A lone tryptophan, set in a helix among leucine and valine side chains, marks the site on the target, a Mor transcription activator family protein from Zoogloea sp. The binder is a 113-residue nanobody (VHH), numbered sequentially along the chain rather than by an antibody scheme. All structures here, and all effects on binding judged from their interfaces, are computed rather than measured.

Target sequence: MGFEVARETTSPEDEAVLALLPPSLAELARVSSVAAALTLAREYGGRRIYIPEVMTEAHPLAVLIGYDAAMALSHHYPGDRPEIPMLRDWRAKVKANAIASARRAGRTQADLAREYGMTERGIRLAERRAEVVADVDQLDLF

Starting nanobody: QVQLQESGGGLVQPGGSLRLSCAASGTISDIIIMGWYRQAPGKERELVASIFLGYATIYAESVEGRFTISRDNVKNTLYLQMNSLKPEDTAMYYCRDFSSTSWGQGTQVTVSS

Backbone model:
Amino acid sequence: MGFEVARETTSPEDEAVLALLPPSLAELARVSSVAAALTLAREYGGRRIYIPEVMTEAHPLAVLIGYDAAMALSHHYPGDRPEIPMLRDWRAKVKANAIASARRAGRTQADLAREYGMTERGIRLAERRAEVVADVDQLDLF
Amino acid sequence: QVQLQESGGGLVQPGGSLRLSCAASGTISDIIIMGWYRQAPGKERELVASIFLGYATIYAESVEGRFTISRDNVKNTLYLQMNSLKPEDTAMYYCRDFSSTSWGQGTQVTVSS
């Protein structure tokens, strides 16, 4: 009888951190780990990765994210080729969504410009970008 | 690999303030989510605050309104400003890069009269 480590303890704090991720990356994190998902986003953003049915310690994924995380991916996605969200685009979308959310909550452009180290024009641009969201990963703006 | 060094802890009276710092080194341009955890004696390590790239923040309910997380992307330093400190905030505080599985040594915060 083994014990299930970490993944069985989804605390409110862990869910709050997962909410910072696009849905597809959050799913990878839930299957493996947040650290593994972020590492994949860094190294393979915007690309598809192949997840073998049989994982080995020598496999490049196992070397990159650790064997246990790589095994979890093989069990959940055997033979699959998921696309990893592009880190640059994801960063810009998260920033724009955070700005747009704060604006909807009543924060002024001037206050946000000061807080984010941006111009008020930059804040308006970010708001516009948040309104033009491609829902490839089912981003929930509500 | 990112190396993290926490500092700024100490002994403070209830109602006082402290500012924790976490200097990050290595390949820190790829750090997406950072945060602070704490662990009081005999308790589980818990998330205190997290931040995405200096602006998207999440706080534990017990510290919201009193603590502020921020990140200086130029200096690659994560901060936790702790105001209105309570004895319940006494713990070892750890900085974390969420893309890493390792933890630093932490910095002790003790709130007592």

In the starting model, Ile32 of the binder's CDR1 loop and Phe52 of CDR2 both rest on the target's tryptophan, Trp90. Nearby, binder Tyr55 lies against target Lys95 and Tyr116, while Phe98 of CDR3 meets target Val17 and Val34. Each step mutates the parent sequence, meaning the best design so far.

## Step 1: I33A, T57Q, I58N and Y59F

The variant carrying I33A in CDR1 and T57Q, I58N and Y59F in CDR2 outperforms the starting sequence in predicted binding. Binder Ile33 and Ile58 both lean on target Leu20, and Ile58 also on Ala16. Their replacements make only light contact, Ala33 with target Val17 and Leu38, and Asn58 with Ala16. Positions 57 and 59 have no stable partner before or after.

The nanobody settles differently: its Tyr37 reaches target Glu13, Phe52 reaches Leu21 and Tyr55 reaches Arg91, while Phe98 leaves Val34. The benefit may come from this reseating of aromatic side chains, though no single mutation can be credited. All four are carried forward.

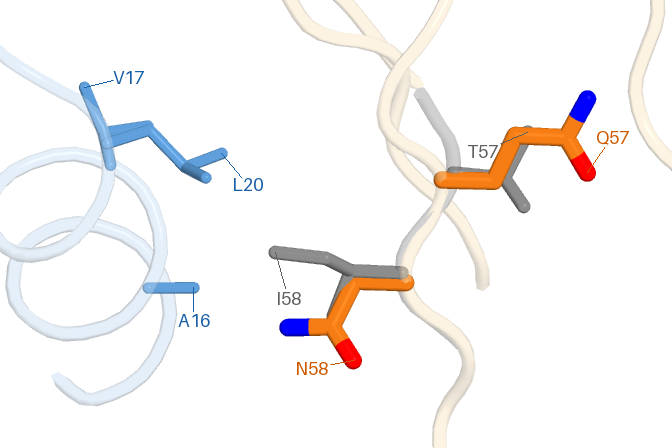
I58N and T57Q near target Ala16, Val17 and Leu20, with old side chains in gray, new ones in orange and target residues in blue. Here and below, any dashes link polar atoms that lie close in one sampled model; some don't hold up in repeat predictions, and the text doesn't count them.

## Step 2: Y55G

The computed effect of Y55G on binding, judged against the parent sequence, is a large reduction. In CDR2, Tyr55 lies against target Arg91, Lys95 and Tyr116, whose long aliphatic stems and aromatic ring suit a flat side chain. With glycine, the nanobody cannot be placed reliably. Losing the ring and making the loop more flexible are both plausible causes, and Tyr55 is retained.

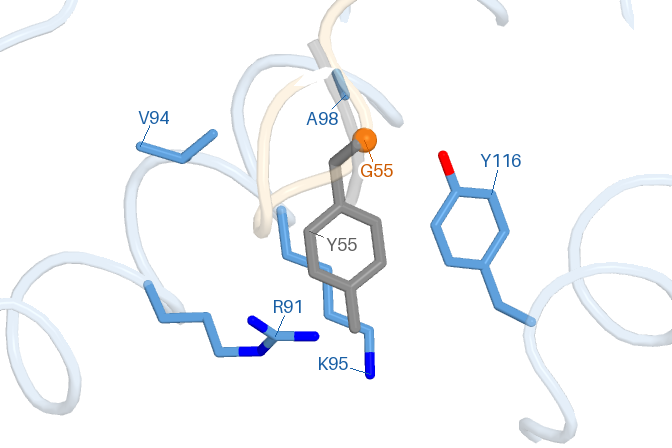
Y55G, laid onto the parent's pose, with target Arg91, Lys95 and Tyr116.

## Step 3: Y55R

The Y55R variant is predicted to bind the target worse than the parent sequence. In place of the tyrosine's packing, arginine brings a positive charge close to target Arg91. The binder shifts, so that its Phe52 and Leu53 lose target Val94 and its Ala56 loses Leu20. Charge repulsion probably adds to the cost of removing the ring. The mutation is dropped.

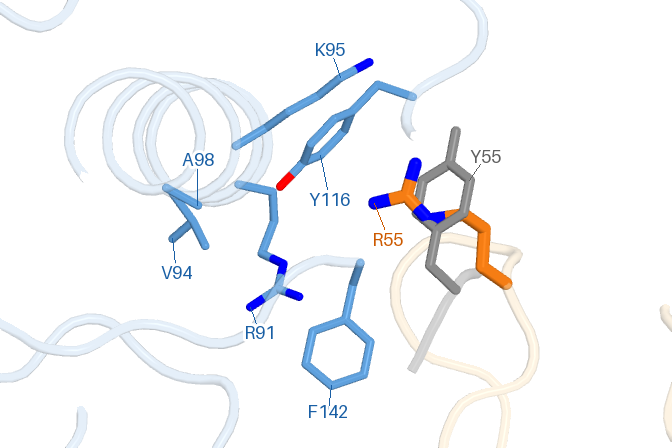
Y55R beside target Arg91, Val94, Lys95 and Tyr116.

## Step 4: A33S and S99L

After A33S and S99L, the modelled binder holds the target far more loosely than the parent sequence does. In CDR3, Ser99 donates or accepts a hydrogen bond with target Arg42, which Leu99 trades for packing against Leu38 and Arg42. In CDR1, Ser33 keeps alanine's light touch on target Leu38 but not on Val17.

The pose moves, and binder Ile32 comes away from target Leu38 and Leu87, although new contacts appear, including binder Ile31 on Leu87. Either bulk at 99 or a hydroxyl near nonpolar residues at 33 could be responsible. Neither mutation is kept.

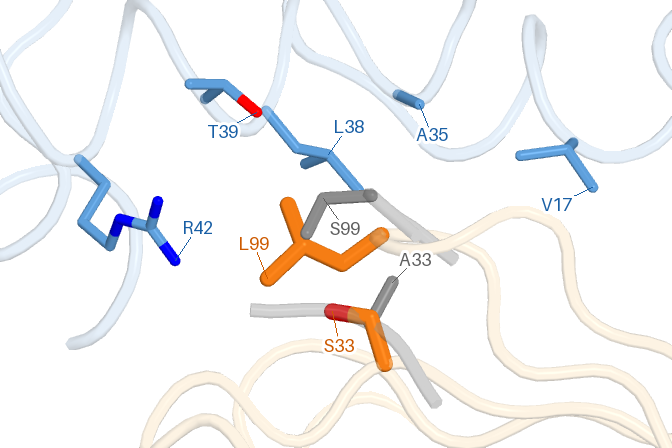
S99L and A33S with target Val17, Ala35, Leu38 and Arg42.

## Step 5: F52Y

F52Y is flagged for a large predicted loss of affinity relative to the parent sequence. Phe52 of CDR2 sits among target Val17, Leu20, Leu21 and Val94, and tyrosine keeps all of these except Val17. So small a change in contacts hardly explains the outcome. A likely reason is that the added hydroxyl gives up water without finding a polar partner among these hydrocarbon side chains. Phe52 stays.

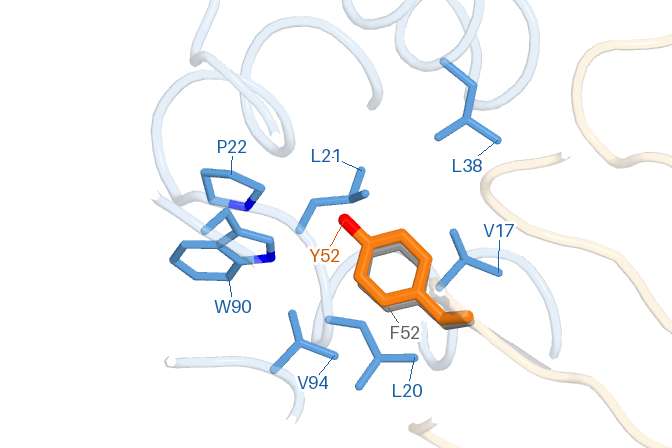
F52Y among target Val17, Leu20, Leu21, Trp90 and Val94.

## Step 6: F98I

Introduced into the parent sequence, F98I is expected to loosen binding. Phe98 of CDR3 rests on target Val17, whereas isoleucine lies against Glu13, and the neighbouring binder Ser99 gains contact with target Ala35. The shorter, branched side chain appears to exchange a well-matched hydrophobic partner for a charged one. The parent sequence is unchanged.

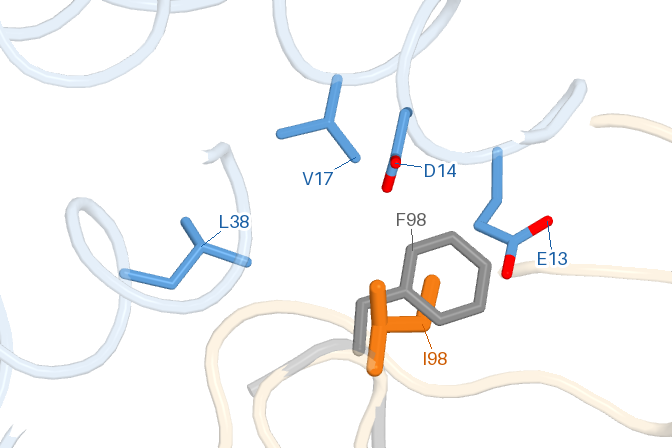
F98I near target Glu13, Asp14, Val17 and Leu38.

## Step 7: F52Y and A56S

In predicted binding, the variant with F52Y and A56S falls far short of the parent sequence. The parent's Phe52 occupies its nonpolar pocket and its Ala56 touches target Leu20, but the variant yields no dependable pose. Both mutations add a hydroxyl where CDR2 meets hydrophobic surface. Since F52Y alone is already very costly, the part played by A56S is unknown. Both are discarded.

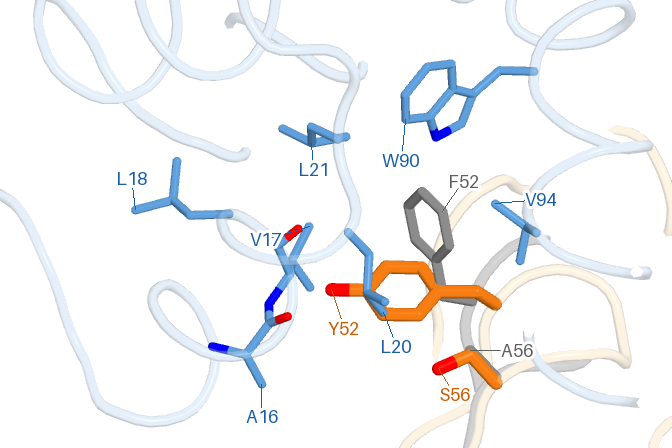
F52Y and A56S, laid onto the parent's pose, with target Val17, Leu20, Leu21 and Val94.

## Step 8: Y55W and F98Y

The joint effect of Y55W and F98Y on modelled binding is a large reduction from the parent sequence. Binder Trp55 keeps target Lys95 and Tyr116, loses Arg91 and adds Val94 and Ala98. Binder Tyr98 keeps target Val17 and adds Val34. The contacts do not explain the loss, since both enlarged rings still find partners, and this pair alone cannot show which mutation matters. Neither is adopted.

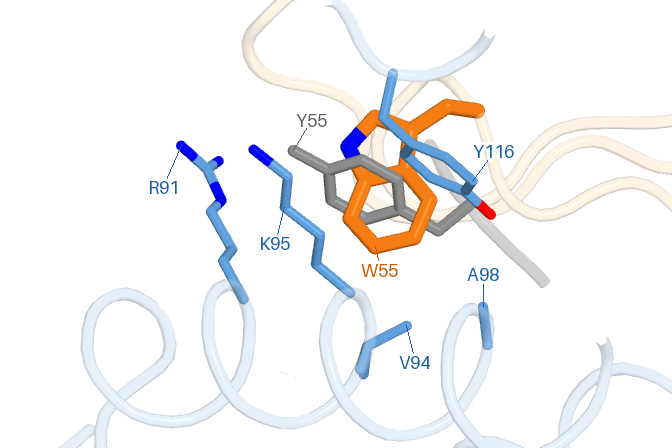
Y55W with target Arg91, Val94, Lys95, Ala98 and Tyr116.

## Step 9: Y55W

The variant with Y55W alone is computed to bind worse than the parent sequence. Tryptophan retains the tyrosine's contacts with target Arg91, Lys95 and Tyr116 and adds Val94, but the adjacent binder Ala56 loses target Leu20. The larger ring may fit only by disturbing the rest of CDR2.

The loss is smaller than in step 8, suggesting that F98Y carries its own cost there, perhaps from placing a hydroxyl among valines. Tyr55 remains.

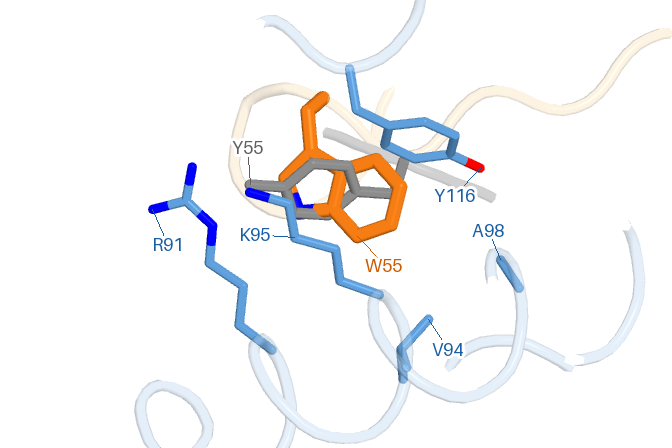
Y55W against target Arg91, Val94, Lys95 and Tyr116.

## Step 10: A56P

After A56P, the binder is predicted to hold the target more tightly than the parent sequence does. Ala56 rests on target Leu20, whereas proline merely grazes target Ala98 and Tyr116. The new interactions lie elsewhere. Binder Gln57 now packs against target Leu20 and hydrogen-bonds to the backbone of Val94, and binder Arg96 forms a salt bridge with target Asp14. Binder Leu47 and Leu53 give up Glu13 and Val94, respectively.

Proline restricts the backbone, so it may hold CDR2 in a shape that presents its neighbours better. A56P joins the parent sequence.

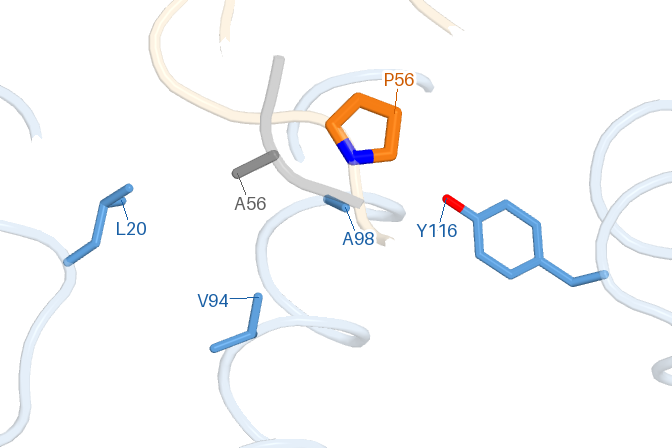
A56P near target Leu20, Val94, Ala98 and Tyr116.

## Step 11: S99P

The prediction for S99P points to a loss of affinity against the new parent sequence. Ser99 brushes target Ala35 and Leu38, and proline brushes only Ala35. The salt bridge from binder Arg96 to target Asp14 also disappears. Here proline's constraint may bend CDR3 away from a useful shape, so its value seems to depend on the local backbone. It is not kept.

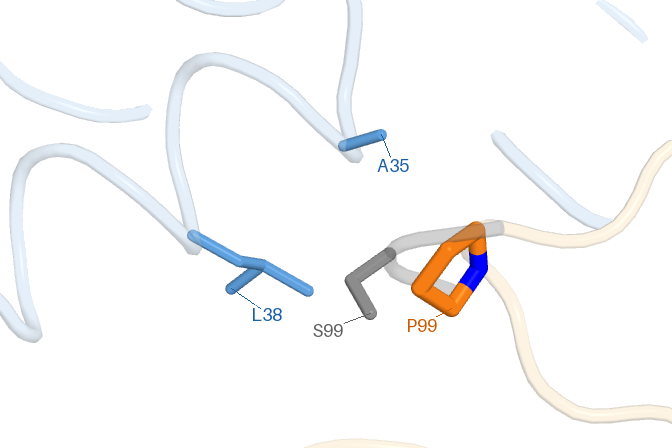
S99P beside target Ala35 and Leu38.

## Step 12: I32F, F52D, F98Y and S100Q

Built into the parent sequence together, I32F, F52D, F98Y and S100Q greatly weaken predicted binding. In the parent, Ile32 contacts target Leu38, Arg42 and Leu87, Phe52 contacts Leu20, Leu21 and Val94, Phe98 contacts Val17, and Ser100 skims Ala35. The variant, altered in all three loops, has no trustworthy placement. A carboxylate in the hydrophobic pocket of position 52 is a natural suspect, but its effect is not isolated. The whole set is rejected.

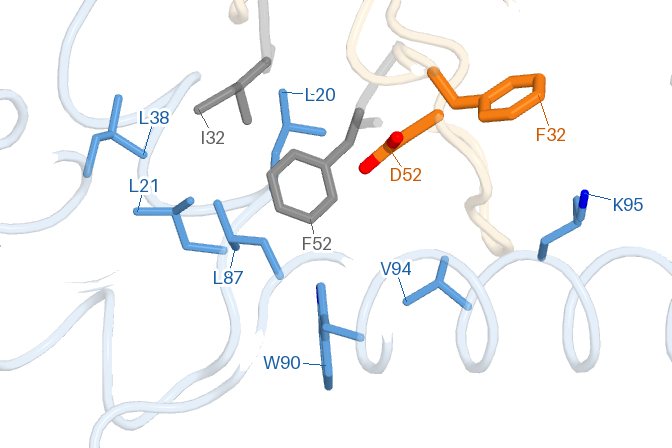
F52D and I32F with target Leu20, Leu21, Leu38, Leu87, Trp90 and Val94.

## Step 13: L53F and S99A

The variant with L53F and S99A surpasses the parent sequence in computed binding. Leu53 of CDR2 touches target Leu87 and Arg91, and phenylalanine extends this footprint to Trp90 and Val94, covering successive turns of the helix. In CDR3, Ala99 keeps serine's glancing contacts with target Ala35 and Leu38 and also approaches Thr39 and Arg42. Elsewhere, binder Ile32 gains target Trp90 and binder Leu47 gains Ala16.

A broader ring and a small nonpolar side chain both plausibly suit these helical faces, though their shares cannot be separated here. Both are carried forward.

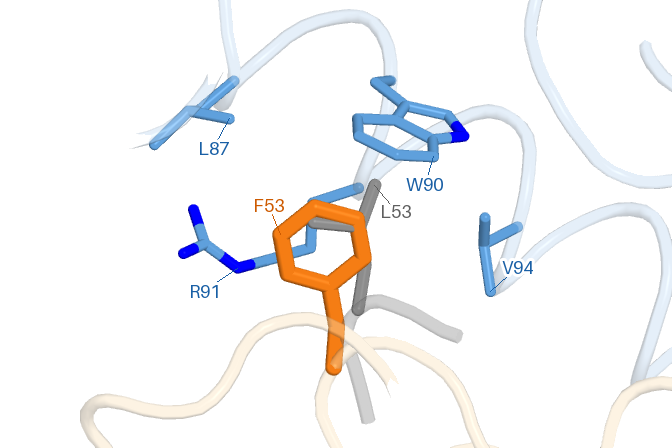
L53F against target Leu87, Trp90, Arg91 and Val94.

## Step 14: A99S

The expected effect of the reversion A99S, judged against the parent sequence, is a reduction in binding. Serine still lightly meets target Ala35, Leu38 and Thr39, but no longer Arg42. Binder Ile32 loses target Leu87, and binder Leu47 loses Ala16. Because Phe53 is held constant, this step shows that Ala99 makes its own contribution, perhaps because a methyl group sits against the helix more easily than a hydroxyl that needs solvating. Ala99 is retained.

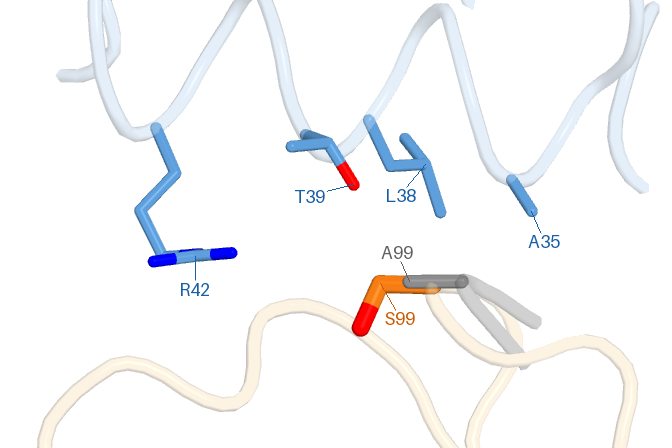
A99S near target Ala35, Leu38, Thr39 and Arg42.

## Step 15: D30E, F52D, P56N and A99M

The variant with D30E, F52D, P56N and A99M is predicted to bind far worse than the parent sequence. The parent's Phe52 is packed among target Leu20, Leu21, Trp90 and Val94. The other sites touch lightly: Asp30 of CDR1 at target Arg42, Pro56 at Ala98, and Ala99 along the helix bearing Leu38. No reliable complex emerges for the variant. As in step 12, charge at position 52 may be to blame, but so may the lost proline or the added bulk at 99. None is adopted.

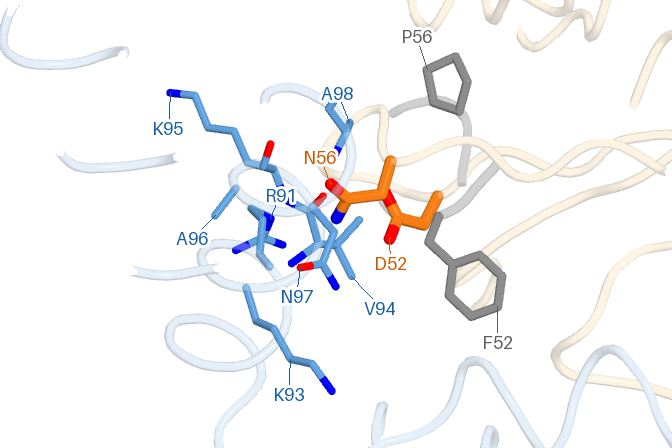
F52D and P56N, laid onto the parent's pose, with target Arg91, Val94, Lys95 and Ala98.

## The resulting design

The best design is that of step 13, carrying I33A, L53F, A56P, T57Q, I58N, Y59F and S99A. Its predicted binding is far better than that of the starting nanobody, and its interface is modelled with confidence.

Final sequence: QVQLQESGGGLVQPGGSLRLSCAASGTISDIIAMGWYRQAPGKERELVASIFFGYPQNFAESVEGRFTISRDNVKNTLYLQMNSLKPEDTAMYYCRDFASTSWGQGTQVTVSS

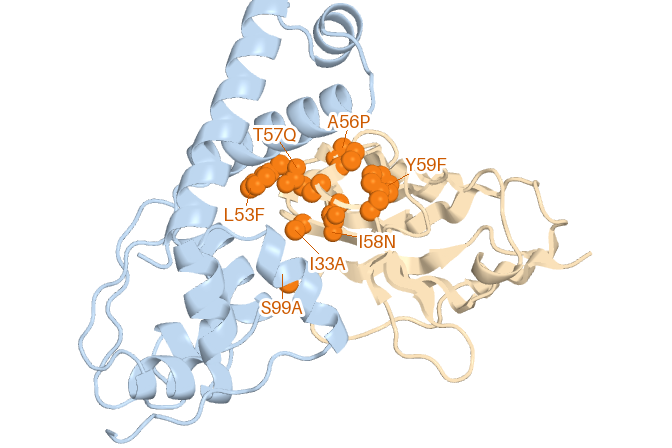
The final complex, with the target in pale blue, the binder in pale orange and side chains that differ from the start as orange spheres.

The predictions favor a binder that covers the nonpolar surface around target Trp90 with Ile32, Phe52 and Phe53. On either side, binder Tyr55 lies against target Val94, Lys95 and Tyr116, and binder Phe98 against Val17 and Leu38. Polar links complete the interface: binder Gln57 and framework Tyr37 hydrogen-bond to the backbones of target Val94 and Glu13, and binder Arg96 pairs with Asp14.

Among the residues tried, the models prefer phenylalanine at 52 and 98, tyrosine at 55, proline at 56 and alanine at 99. They disfavor added polarity at 52, even a single hydroxyl, as well as glycine, arginine or tryptophan at 55, isoleucine at 98 and proline at 99. This target appears to reward closely fitted rings and the loop shapes that present them more than it rewards side-chain size.